# Lecture notes: a nanobody against a plasmid stabilization system protein

The target was a plasmid stabilization system protein from Saprospirales.

Target sequence: MAGKKVEWTANALAMVSDIYDYLEDQAGDDVASDYIDTLLEYGNSLDEKSEHFSFCRHPKLQEKGYRCAQFRKTYVVIYKENALKVSILAVIHVKRSPEIFGDI

Starting nanobody (VHH), numbered sequentially along the chain: QVQLVESGGGLVQAGGSLRLSCAASGYLDDVFLLGWYRQAPGKERELVAGIDVDGGTIYYADSVKGRFTISRDNAKNTVYLQMNSLKPEDTAVYYCAALALEVRPILYWGQGTQVTVSS

Structure prediction before any mutation:
Amino acid sequence: MAGKKVEWTANALAMVSDIYDYLEDQAGDDVASDYIDTLLEYGNSLDEKSEHFSFCRHPKLQEKGYRCAQFRKTYVVIYKENALKVSILAVIHVKRSPEIFGDI
Amino acid sequence: QVQLVESGGGLVQAGGSLRLSCAASGYLDDVFLLGWYRQAPGKERELVAGIDVDGGTIYYADSVKGRFTISRDNAKNTVYLQMNSLKPEDTAVYYCAALALEVRPILYWGQGTQVTVSS
Repeated sequence: MAGKKVEWTANALAMVSDIYDYLEDQAGDDVASDYIDTLLEYGNSLDEKSEHFSFCRHPKLQEKGYRCAQFRKTYVVIYKENALKVSILAVIHVKRSPEIFGDI
Repeated sequence: QVQLVESGGGLVQAGGSLRLSCAASGYLDDVFLLGWYRQAPGKERELVAGIDVDGGTIYYADSVKGRFTISRDNAKNTVYLQMNSLKPEDTAVYYCAALALEVRPILYWGQGTQVTVSS
């Protein structure tokens, strides 16, 4: 009936804010807000879908039990979950160098 | 690399119409927004109209809503801007543009086409 609580870490929110700032600078508030709202809705849908996505394939993320949900062709939403909640840890470009994954 | 070639600008009387065309080519996989920006002398460029190429959402600047229509021919990767009821304040260089969400986000632009609206 009720989905899990979805929490966004400060790190994940900072990454979303960076995406917003770039889009707003290049294409204005309407474009940026719409994209970010869609991304936030996608992440928040993990309240019901948290067990539907695979564990991340990168070894450092996989050993931590993190799951990866791809948003469109552009970003991956990296999260962990348990019976009570979903914690969104990062929002990272799909082509970003994997060396940053160790810091999540 | 994205290449953008625009055409269709010119001089028109107030109240008239023009249709701009832009052919996009090259590596388009990372393009999020395809559309038109304009820049009047001494002003910053502004988004006039754009299409989210994945979701299909269309955006217009408030100053052109109801007068301009953006459309896309997906088979040719071509974007059109139909400009009706033109006003002198629409005078600017119009650029076809592609906003790519690569790891380092990049805005690509064409050479620009002048639109001049006389009283």

Every structure and every binding outcome below was computed, and none was measured.

## The CDR2 edge beside D34

The T57R mutant changed a CDR2 residue of the binder. In the starting design, which served as the first baseline, T57 sat near D34, a helix residue of the target, but made only marginal contact with it. The substitution was predicted to be advantageous. R57 formed a salt bridge with D34, and the likely reason is simple: a positive side chain now faced a negative one that threonine could not pair with. T57R was carried forward into the baseline.

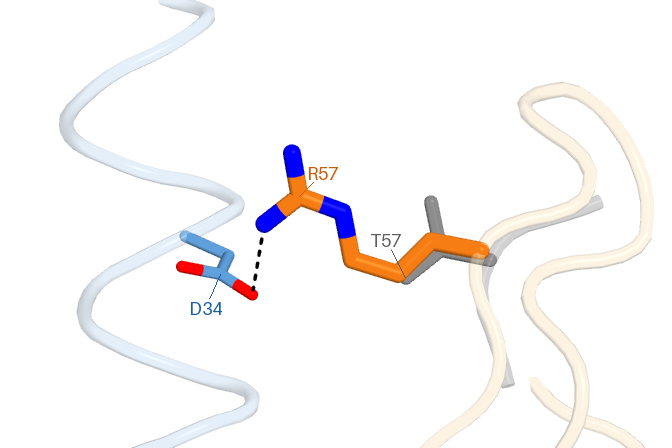
Close-up of T57R beside target residue D34, with the old side chain in gray, the new one in orange and the target in blue. In every panel, a dashed line is a polar contact in that particular model; the text follows the consensus of the predictions, so the two can differ.

## The CDR3 stretch beside H93, K95 and R96

The V103P mutant moved to CDR3. In the baseline, V103 of the binder packed against target residues H93, in a strand, and K95, in a loop. Predicted affinity was far lower with proline. P103 still packed against the same two residues, so its own contacts did not explain the drop. Elsewhere, L33 in CDR1 lost its packing on the target's V31. Proline restricts the backbone, and the loop may not have tolerated that restriction. The baseline kept V103.

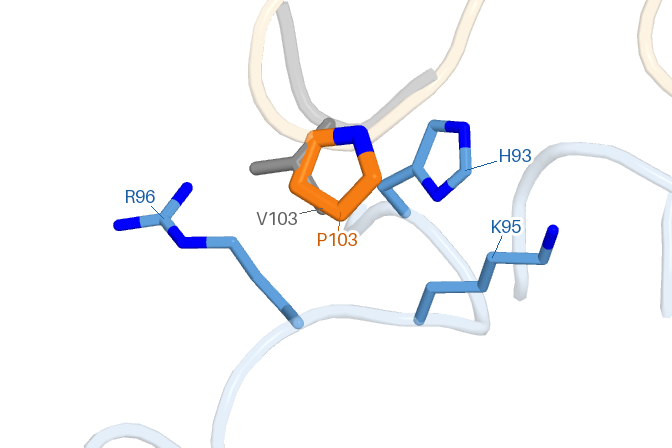
Close-up of V103P with target residues H93, K95 and R96.

The next mutant paired V103Y with P105V. V103 packed on the target's H93 and K95, while P105, two positions along CDR3, packed on the helix residue Y22. Together the substitutions were predicted to be severely damaging. Y103 gave up H93 and K95 for packing and a hydrogen bond with R96. V105 touched Y22, L23 and Q26, and the binder's L101 and R104 gained packing on L23 and Y22 respectively, although L33 again lost V31. So many new contacts do not explain the result, and the pair cannot show which substitution did the harm. Neither was kept.

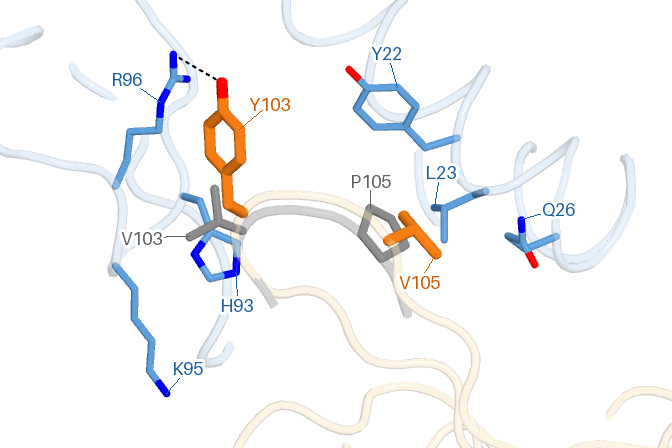
Close-up of V103Y and P105V with target residues Y22, L23, Q26, H93, K95 and R96.

## CDR1 and CDR2 over the helices

D29Q and R57K were made together. D29, in the binder's CDR1, lay at the margin of the target's loop residue K73, and R57 held its salt bridge with D34. The pair was predicted to be tolerated, with affinity essentially unchanged. Q29 stayed at the margin of K73, while K57 kept the salt bridge and also packed on D34. Lysine carries the same positive charge as arginine, which probably accounts for the preserved contact. With no gain to show, the mutant was set aside and the baseline retained D29 and R57.

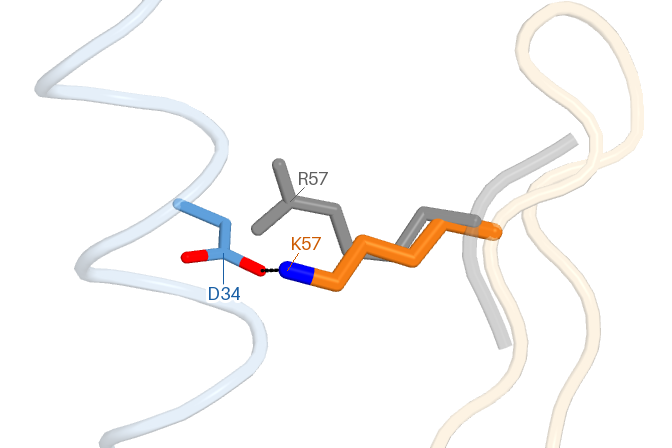
Close-up of R57K beside target residue D34.

F32L tested an aromatic residue in CDR1. F32 of the binder packed against three helix residues of the target: L23, V31 and Y35. The leucine mutant was expected to be a weaker binder than the baseline. L32 kept only Y35. L101 picked up packing on L23, but L33 lost V31, and the binder's D54 lost a salt bridge with K73. Leucine is hydrophobic too, but it is smaller and lacks the aromatic ring, so it probably covered less of this surface. F32 stayed.

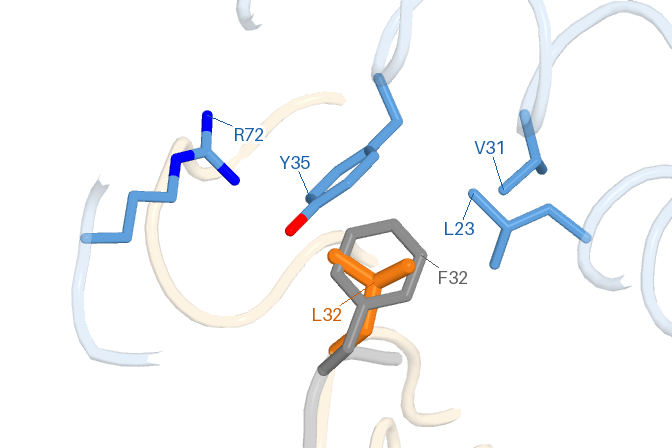
Close-up of F32L with target residues L23, V31, Y35 and R72.

## CDR3 and CDR1 at the hydrophobic centre

L99I and R104I arrived together in CDR3. L99 packed on the target's Q26, and R104 made slight contact with Y22. Predicted affinity was higher for this mutant. I99 lay lightly against Y22, L23, Q26 and A27, while I104 had no steady contact with the target. The backbone of L107 gained a hydrogen bond to Y22, and the backbone of E102 lost one to H93. These mixed changes do not clearly explain the improvement, nor do they separate the two substitutions. Both became part of the baseline.

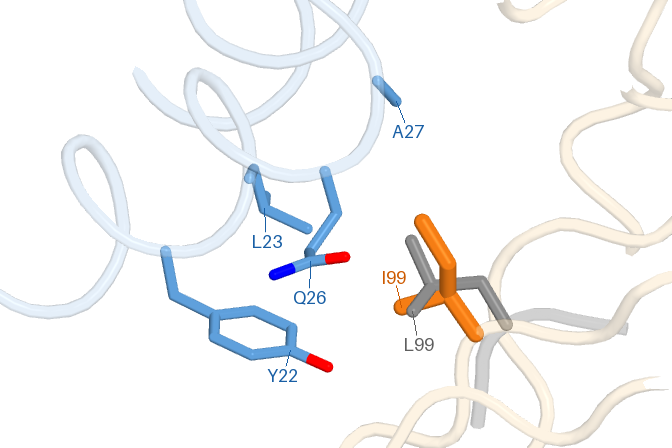
Close-up of L99I with target residues Y22, L23, Q26 and A27.

F32N returned to CDR1, where F32 still packed on the target's L23, V31 and Y35. This mutant, too, was expected to be a weaker binder. N32 packed on Y35 alone, and L101 in CDR3 lost its packing on T74, a strand residue of the target. Asparagine is smaller than phenylalanine and polar, so it was probably a poor replacement over a partly hydrophobic patch. The baseline went forward with F32.

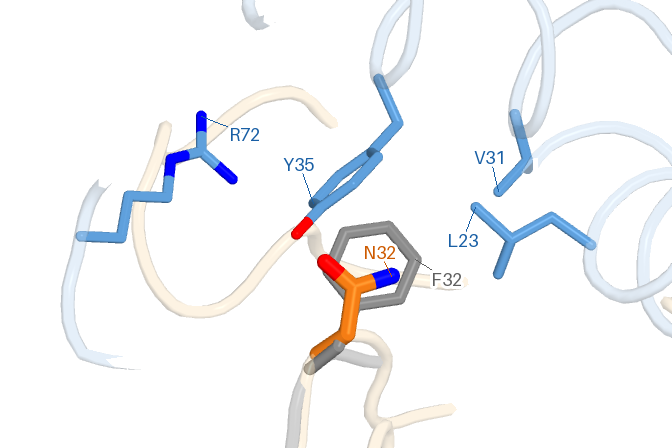
Close-up of F32N with target residues L23, V31, Y35 and R72.

L101K placed a charged side chain in the middle of CDR3. L101 of the binder packed on the target's Y35 and T74, and its backbone made a hydrogen bond to H93. The substitution was predicted to be severely damaging. The model gave no reliable placement for the mutant, so its new contacts cannot be read. A plausible reason is that lysine's positive charge was costly where leucine had packed against the target. L101 was retained.

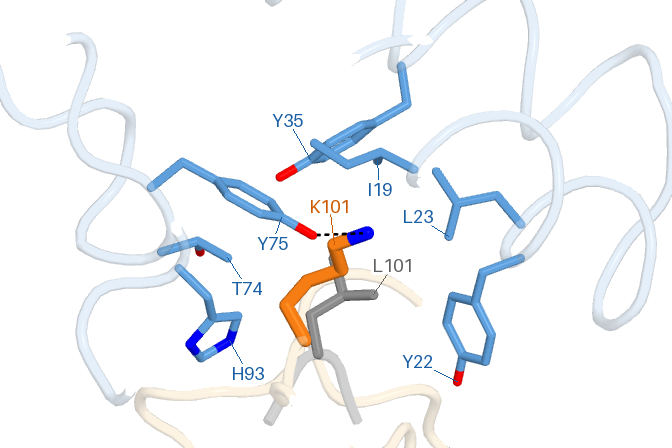
Close-up of L101K with target residues I19, Y22, L23, Y35, T74, Y75 and H93.

P105I isolated a CDR3 position that had earlier been changed only alongside another. P105 packed on the target's Y22. With isoleucine, predicted affinity was far lower. I105 packed on both Y22 and L23, E102 gained a backbone hydrogen bond to H93, and L107 packed on Q26. Against those gains, the backbones of I106 and L107 both lost hydrogen bonds to Y22. Proline's restricted backbone may have helped to hold this part of the loop in place, a feature that isoleucine lacks. P105 remained in the baseline.

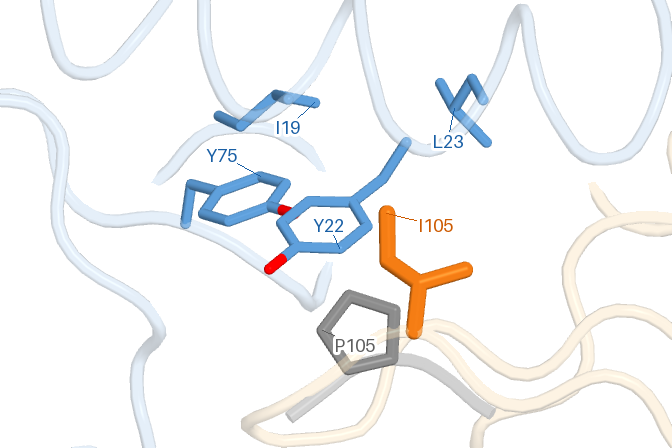
Close-up of P105I with target residues I19, Y22, L23 and Y75.

V103Q changed only V103, which now packed on the target's H93, K95 and R96. The mutant was expected to be a much weaker binder. Q103 packed on R96 but no longer on H93 or K95. Glutamine is longer than valine and polar, and it probably could not replace valine's compact hydrophobic packing. The baseline was unchanged.

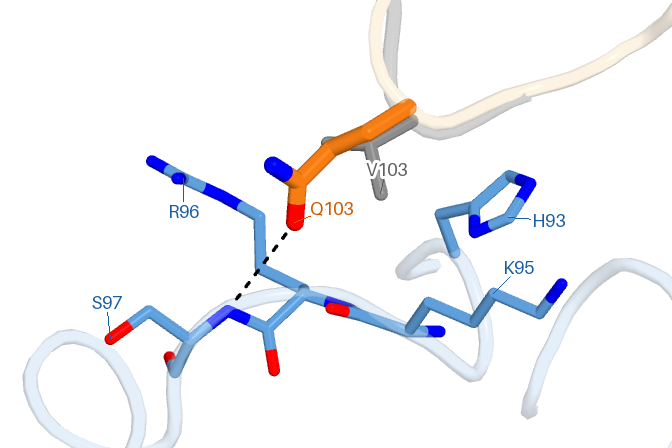
Close-up of V103Q with target residues H93, K95, R96 and S97.

## CDR1, the CDR2 rim and CDR3

F32A cut the CDR1 side chain back to a methyl group. As before, the starting contacts were with the target's L23, V31 and Y35. The substitution was predicted to be damaging. A32 only grazed Y35, and L101 lost T74. There were gains elsewhere: D29 formed a salt bridge with K73, and I99 packed on Y22 and Q26. They did not offset the predicted loss, which probably reflects how little surface alanine can cover. F32 was kept.

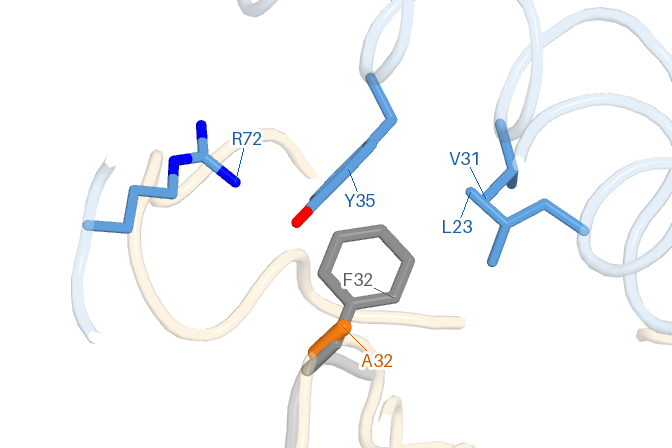
Close-up of F32A with target residues L23, V31, Y35 and R72.

G55I added a hydrophobic side chain to CDR2. G55 of the binder was only marginally in contact with R72, a loop residue of the target. The substitution was predicted to be tolerated, leaving affinity about where it was. I55 remained marginal to R72, although neighbouring D54 gained a salt bridge with that residue. The position probably mattered little because it had slight contact with the target both before and after. The baseline kept G55.

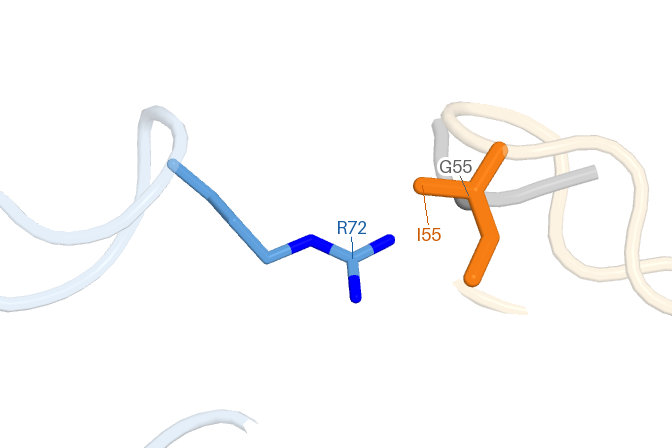
Close-up of G55I beside target residue R72.

V103P was then tried again, this time in a baseline that also carried I99 and I104. V103 packed on the target's H93, K95 and R96. Predicted affinity was once more far lower. Here P103 had no steady contact with the target. The framework residue L47 lost its packing on A27, and the backbone of I106 lost its hydrogen bond to Y22. As in the earlier background, proline's restriction of the backbone is a possible cause. V103 stayed in place.

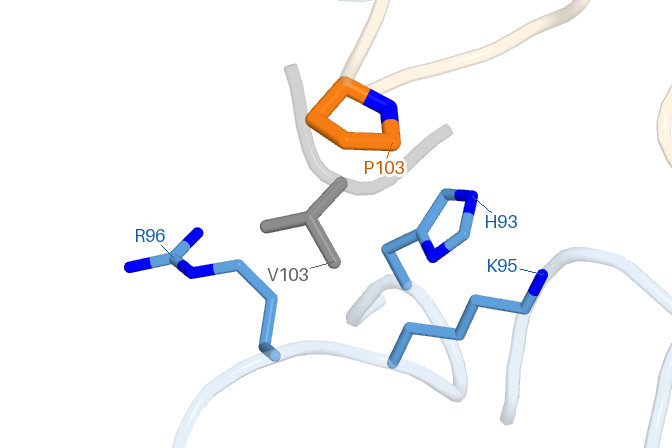
Close-up of V103P with target residues H93, K95 and R96.

Y59L tested a CDR2 tyrosine. Y59 of the binder packed on the target's helix residues D30, V31 and D34 and made a hydrogen bond to D34. The mutant was expected to be a much weaker binder. L59 still packed on V31 and D34, but D30 and the hydrogen bond were gone. The neighbourhood shifted as well: the Y37 side chain bonded to the backbone of A27 instead of Q26, L47 packed on V31 instead of A27, Y27 lost its hydrogen bond to K95, and D52 came close to D34, which carries the same charge. Leucine has no hydroxyl group, which likely explains the missing bond to D34. Y59 was retained.

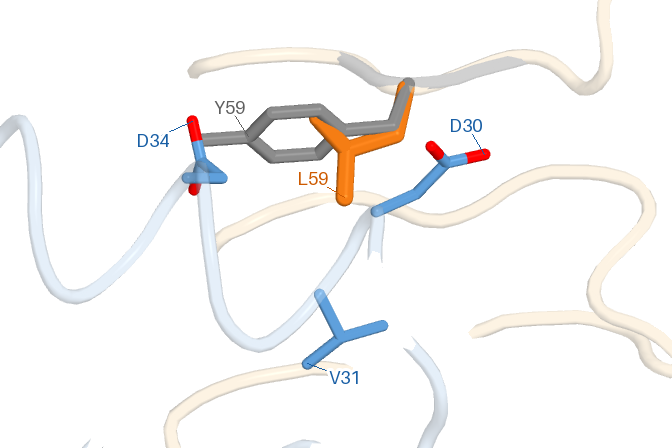
Close-up of Y59L, with the old binder laid onto the new pose, and target residues D30, V31 and D34.

## The far end of CDR3 and its partners

L107T lay near the end of CDR3, where the backbone of L107 made a hydrogen bond to the target's Y22. The substitution was predicted to be advantageous. T107 kept that backbone bond and added hydrogen bonding to Y22 and Q26. L101 lost packing on T74, and I106 lost its backbone bond to Y22, so the gain was not free. Threonine's hydroxyl group probably suited these polar partners better than leucine's hydrocarbon side chain. T107 entered the baseline.

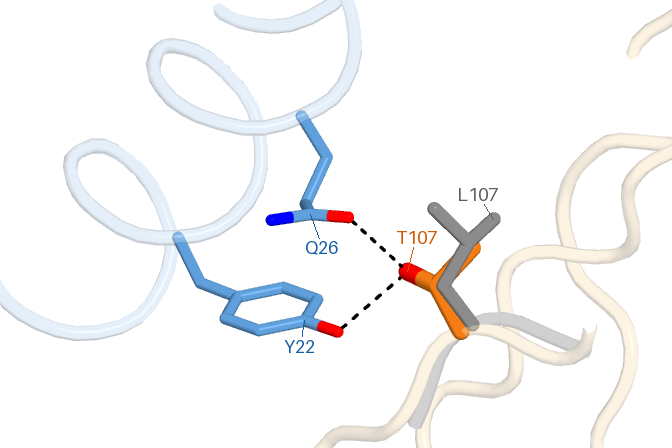
Close-up of L107T with target residues Y22 and Q26.

E102P and I106V were combined in CDR3. In the baseline, E102 made slight contact with the target's H93, and I106 with Y22. The pair was predicted to be severely damaging. Yet P102 gained a backbone hydrogen bond to H93, V106 gained one to Y22, and D54 packed on R72. The contacts therefore do not explain the outcome, and the two substitutions cannot be judged separately. Neither was carried forward.

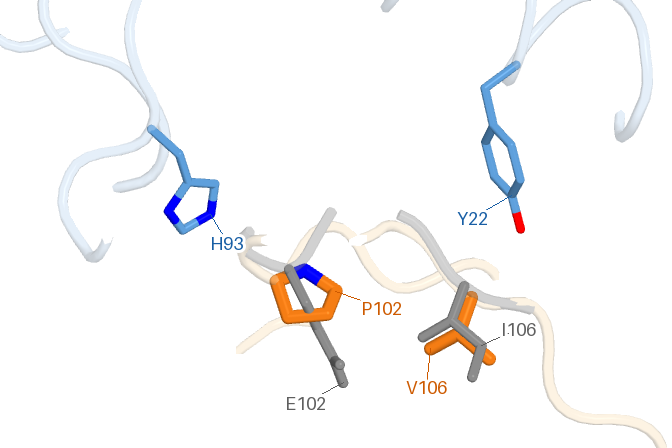
Close-up of E102P and I106V with target residues Y22 and H93.

D54N and V103S joined a CDR2 change to a CDR3 change. D54 sat at the margin of the target's R72 and K73, and V103 packed on H93, K95 and R96. Predicted affinity was lower for the pair. N54 had no steady contact with the target, while S103 only brushed H93 and R96. Serine is smaller than valine and polar, so weaker packing is a likely contributor, but the share due to D54N is unknown. The baseline was left as it was.

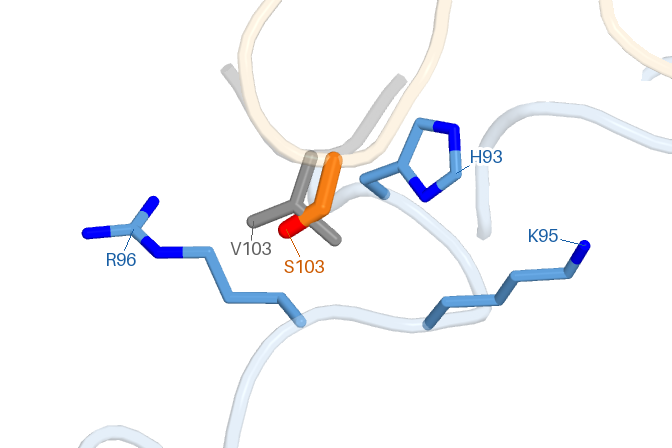
Close-up of V103S with target residues H93, K95 and R96.

D30L and V103N also spanned two loops. The binder's D30, in CDR1, formed a salt bridge with the target's K95, and V103 packed on H93, K95 and R96. The double mutant was expected to be a weaker binder. L30 made only slight contact with K73, T74 and H93, and N103 packed on H93 and R96 but not K95. D54 gained packing on R72, L101 gained T74, and E102 gained a backbone hydrogen bond to H93. Leucine has no charge to pair with K95, a likely part of the loss, though the pair does not isolate it. Both original residues stayed.

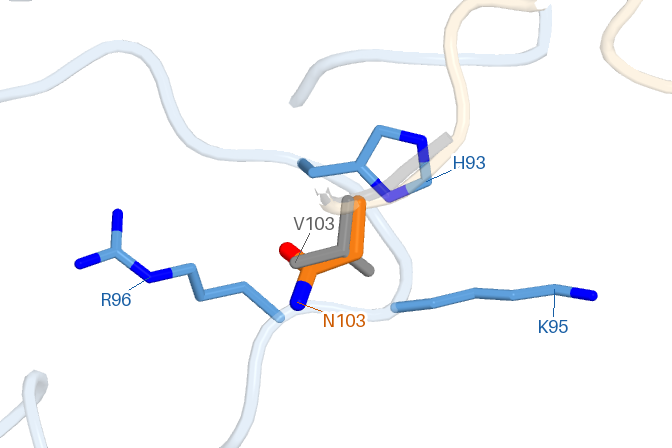
Close-up of V103N with target residues H93, K95 and R96.

F32Y and T107Y were introduced together. F32 packed on the target's L23, V31 and Y35, while T107 made a backbone hydrogen bond to Y22 and further hydrogen bonds to Y22 and Q26. The pair was predicted to be severely damaging. No dependable pose emerged, so neither tyrosine's contacts can be described, and the cause cannot be assigned to one position. The baseline kept F32 and T107.

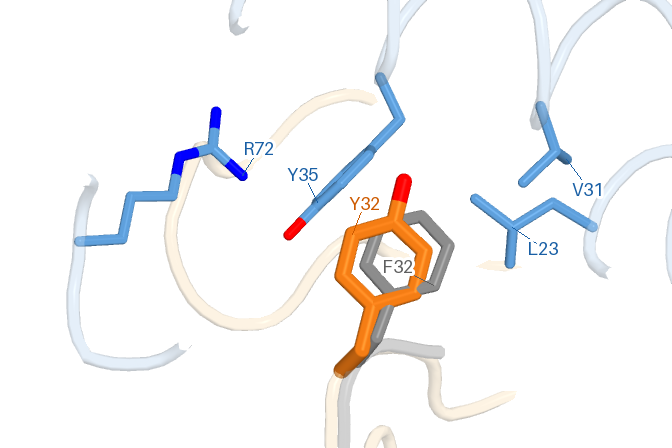
Close-up of F32Y with target residues L23, V31, Y35 and R72.

## The resulting design

The best design was therefore the L107T mutant, which carried T57R, L99I, R104I and L107T. It was predicted to bind far more strongly than the starting nanobody.

Best design: QVQLVESGGGLVQAGGSLRLSCAASGYLDDVFLLGWYRQAPGKERELVAGIDVDGGRIYYADSVKGRFTISRDNAKNTVYLQMNSLKPEDTAVYYCAAIALEVIPITYWGQGTQVTVSS

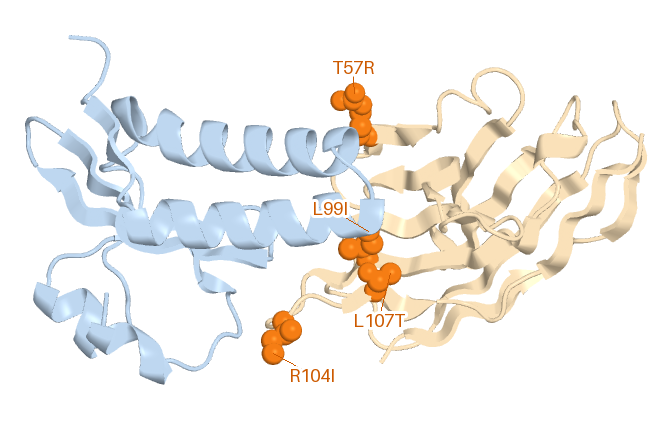
The whole final complex, with the target in pale blue, the binder in pale orange and the side chains that differ from the start shown as orange spheres.

## What this target wants from a binder

The predictions favor a hydrophobic centre with charged and polar contacts around it. At position 32, they favor phenylalanine against the target's L23, V31 and Y35. Leucine, asparagine and alanine each lowered predicted affinity, while tyrosine was tried only alongside T107Y. At 103, valine beside H93, K95 and R96 was preferred to everything tested. Proline and glutamine failed alone in the predictions; tyrosine, serine and asparagine did so only in pairs.

Leucine at 101 and proline at 105 also look worth keeping. Lysine at 101 and isoleucine at 105 were both predicted to be severely damaging, and valine at 105 was tested only in a pair.

Around this centre, the predictions favor a positive side chain at 57 to meet D34, tyrosine at 59 to pack and hydrogen bond there, and threonine at 107 to reach Y22 and Q26. Aspartate at 30 pairs with K95, but its replacement was never tested alone. Isoleucine at 99 and 104 was favored as a pair, for reasons the contacts leave open.

The predictions advise against placing a charge at 101, trading away the aromatic ring at 32, or changing V103 for the sake of a new polar contact. They also caution against judging a substitution by its contacts alone: several mutants gained contacts and were still expected to bind more weakly.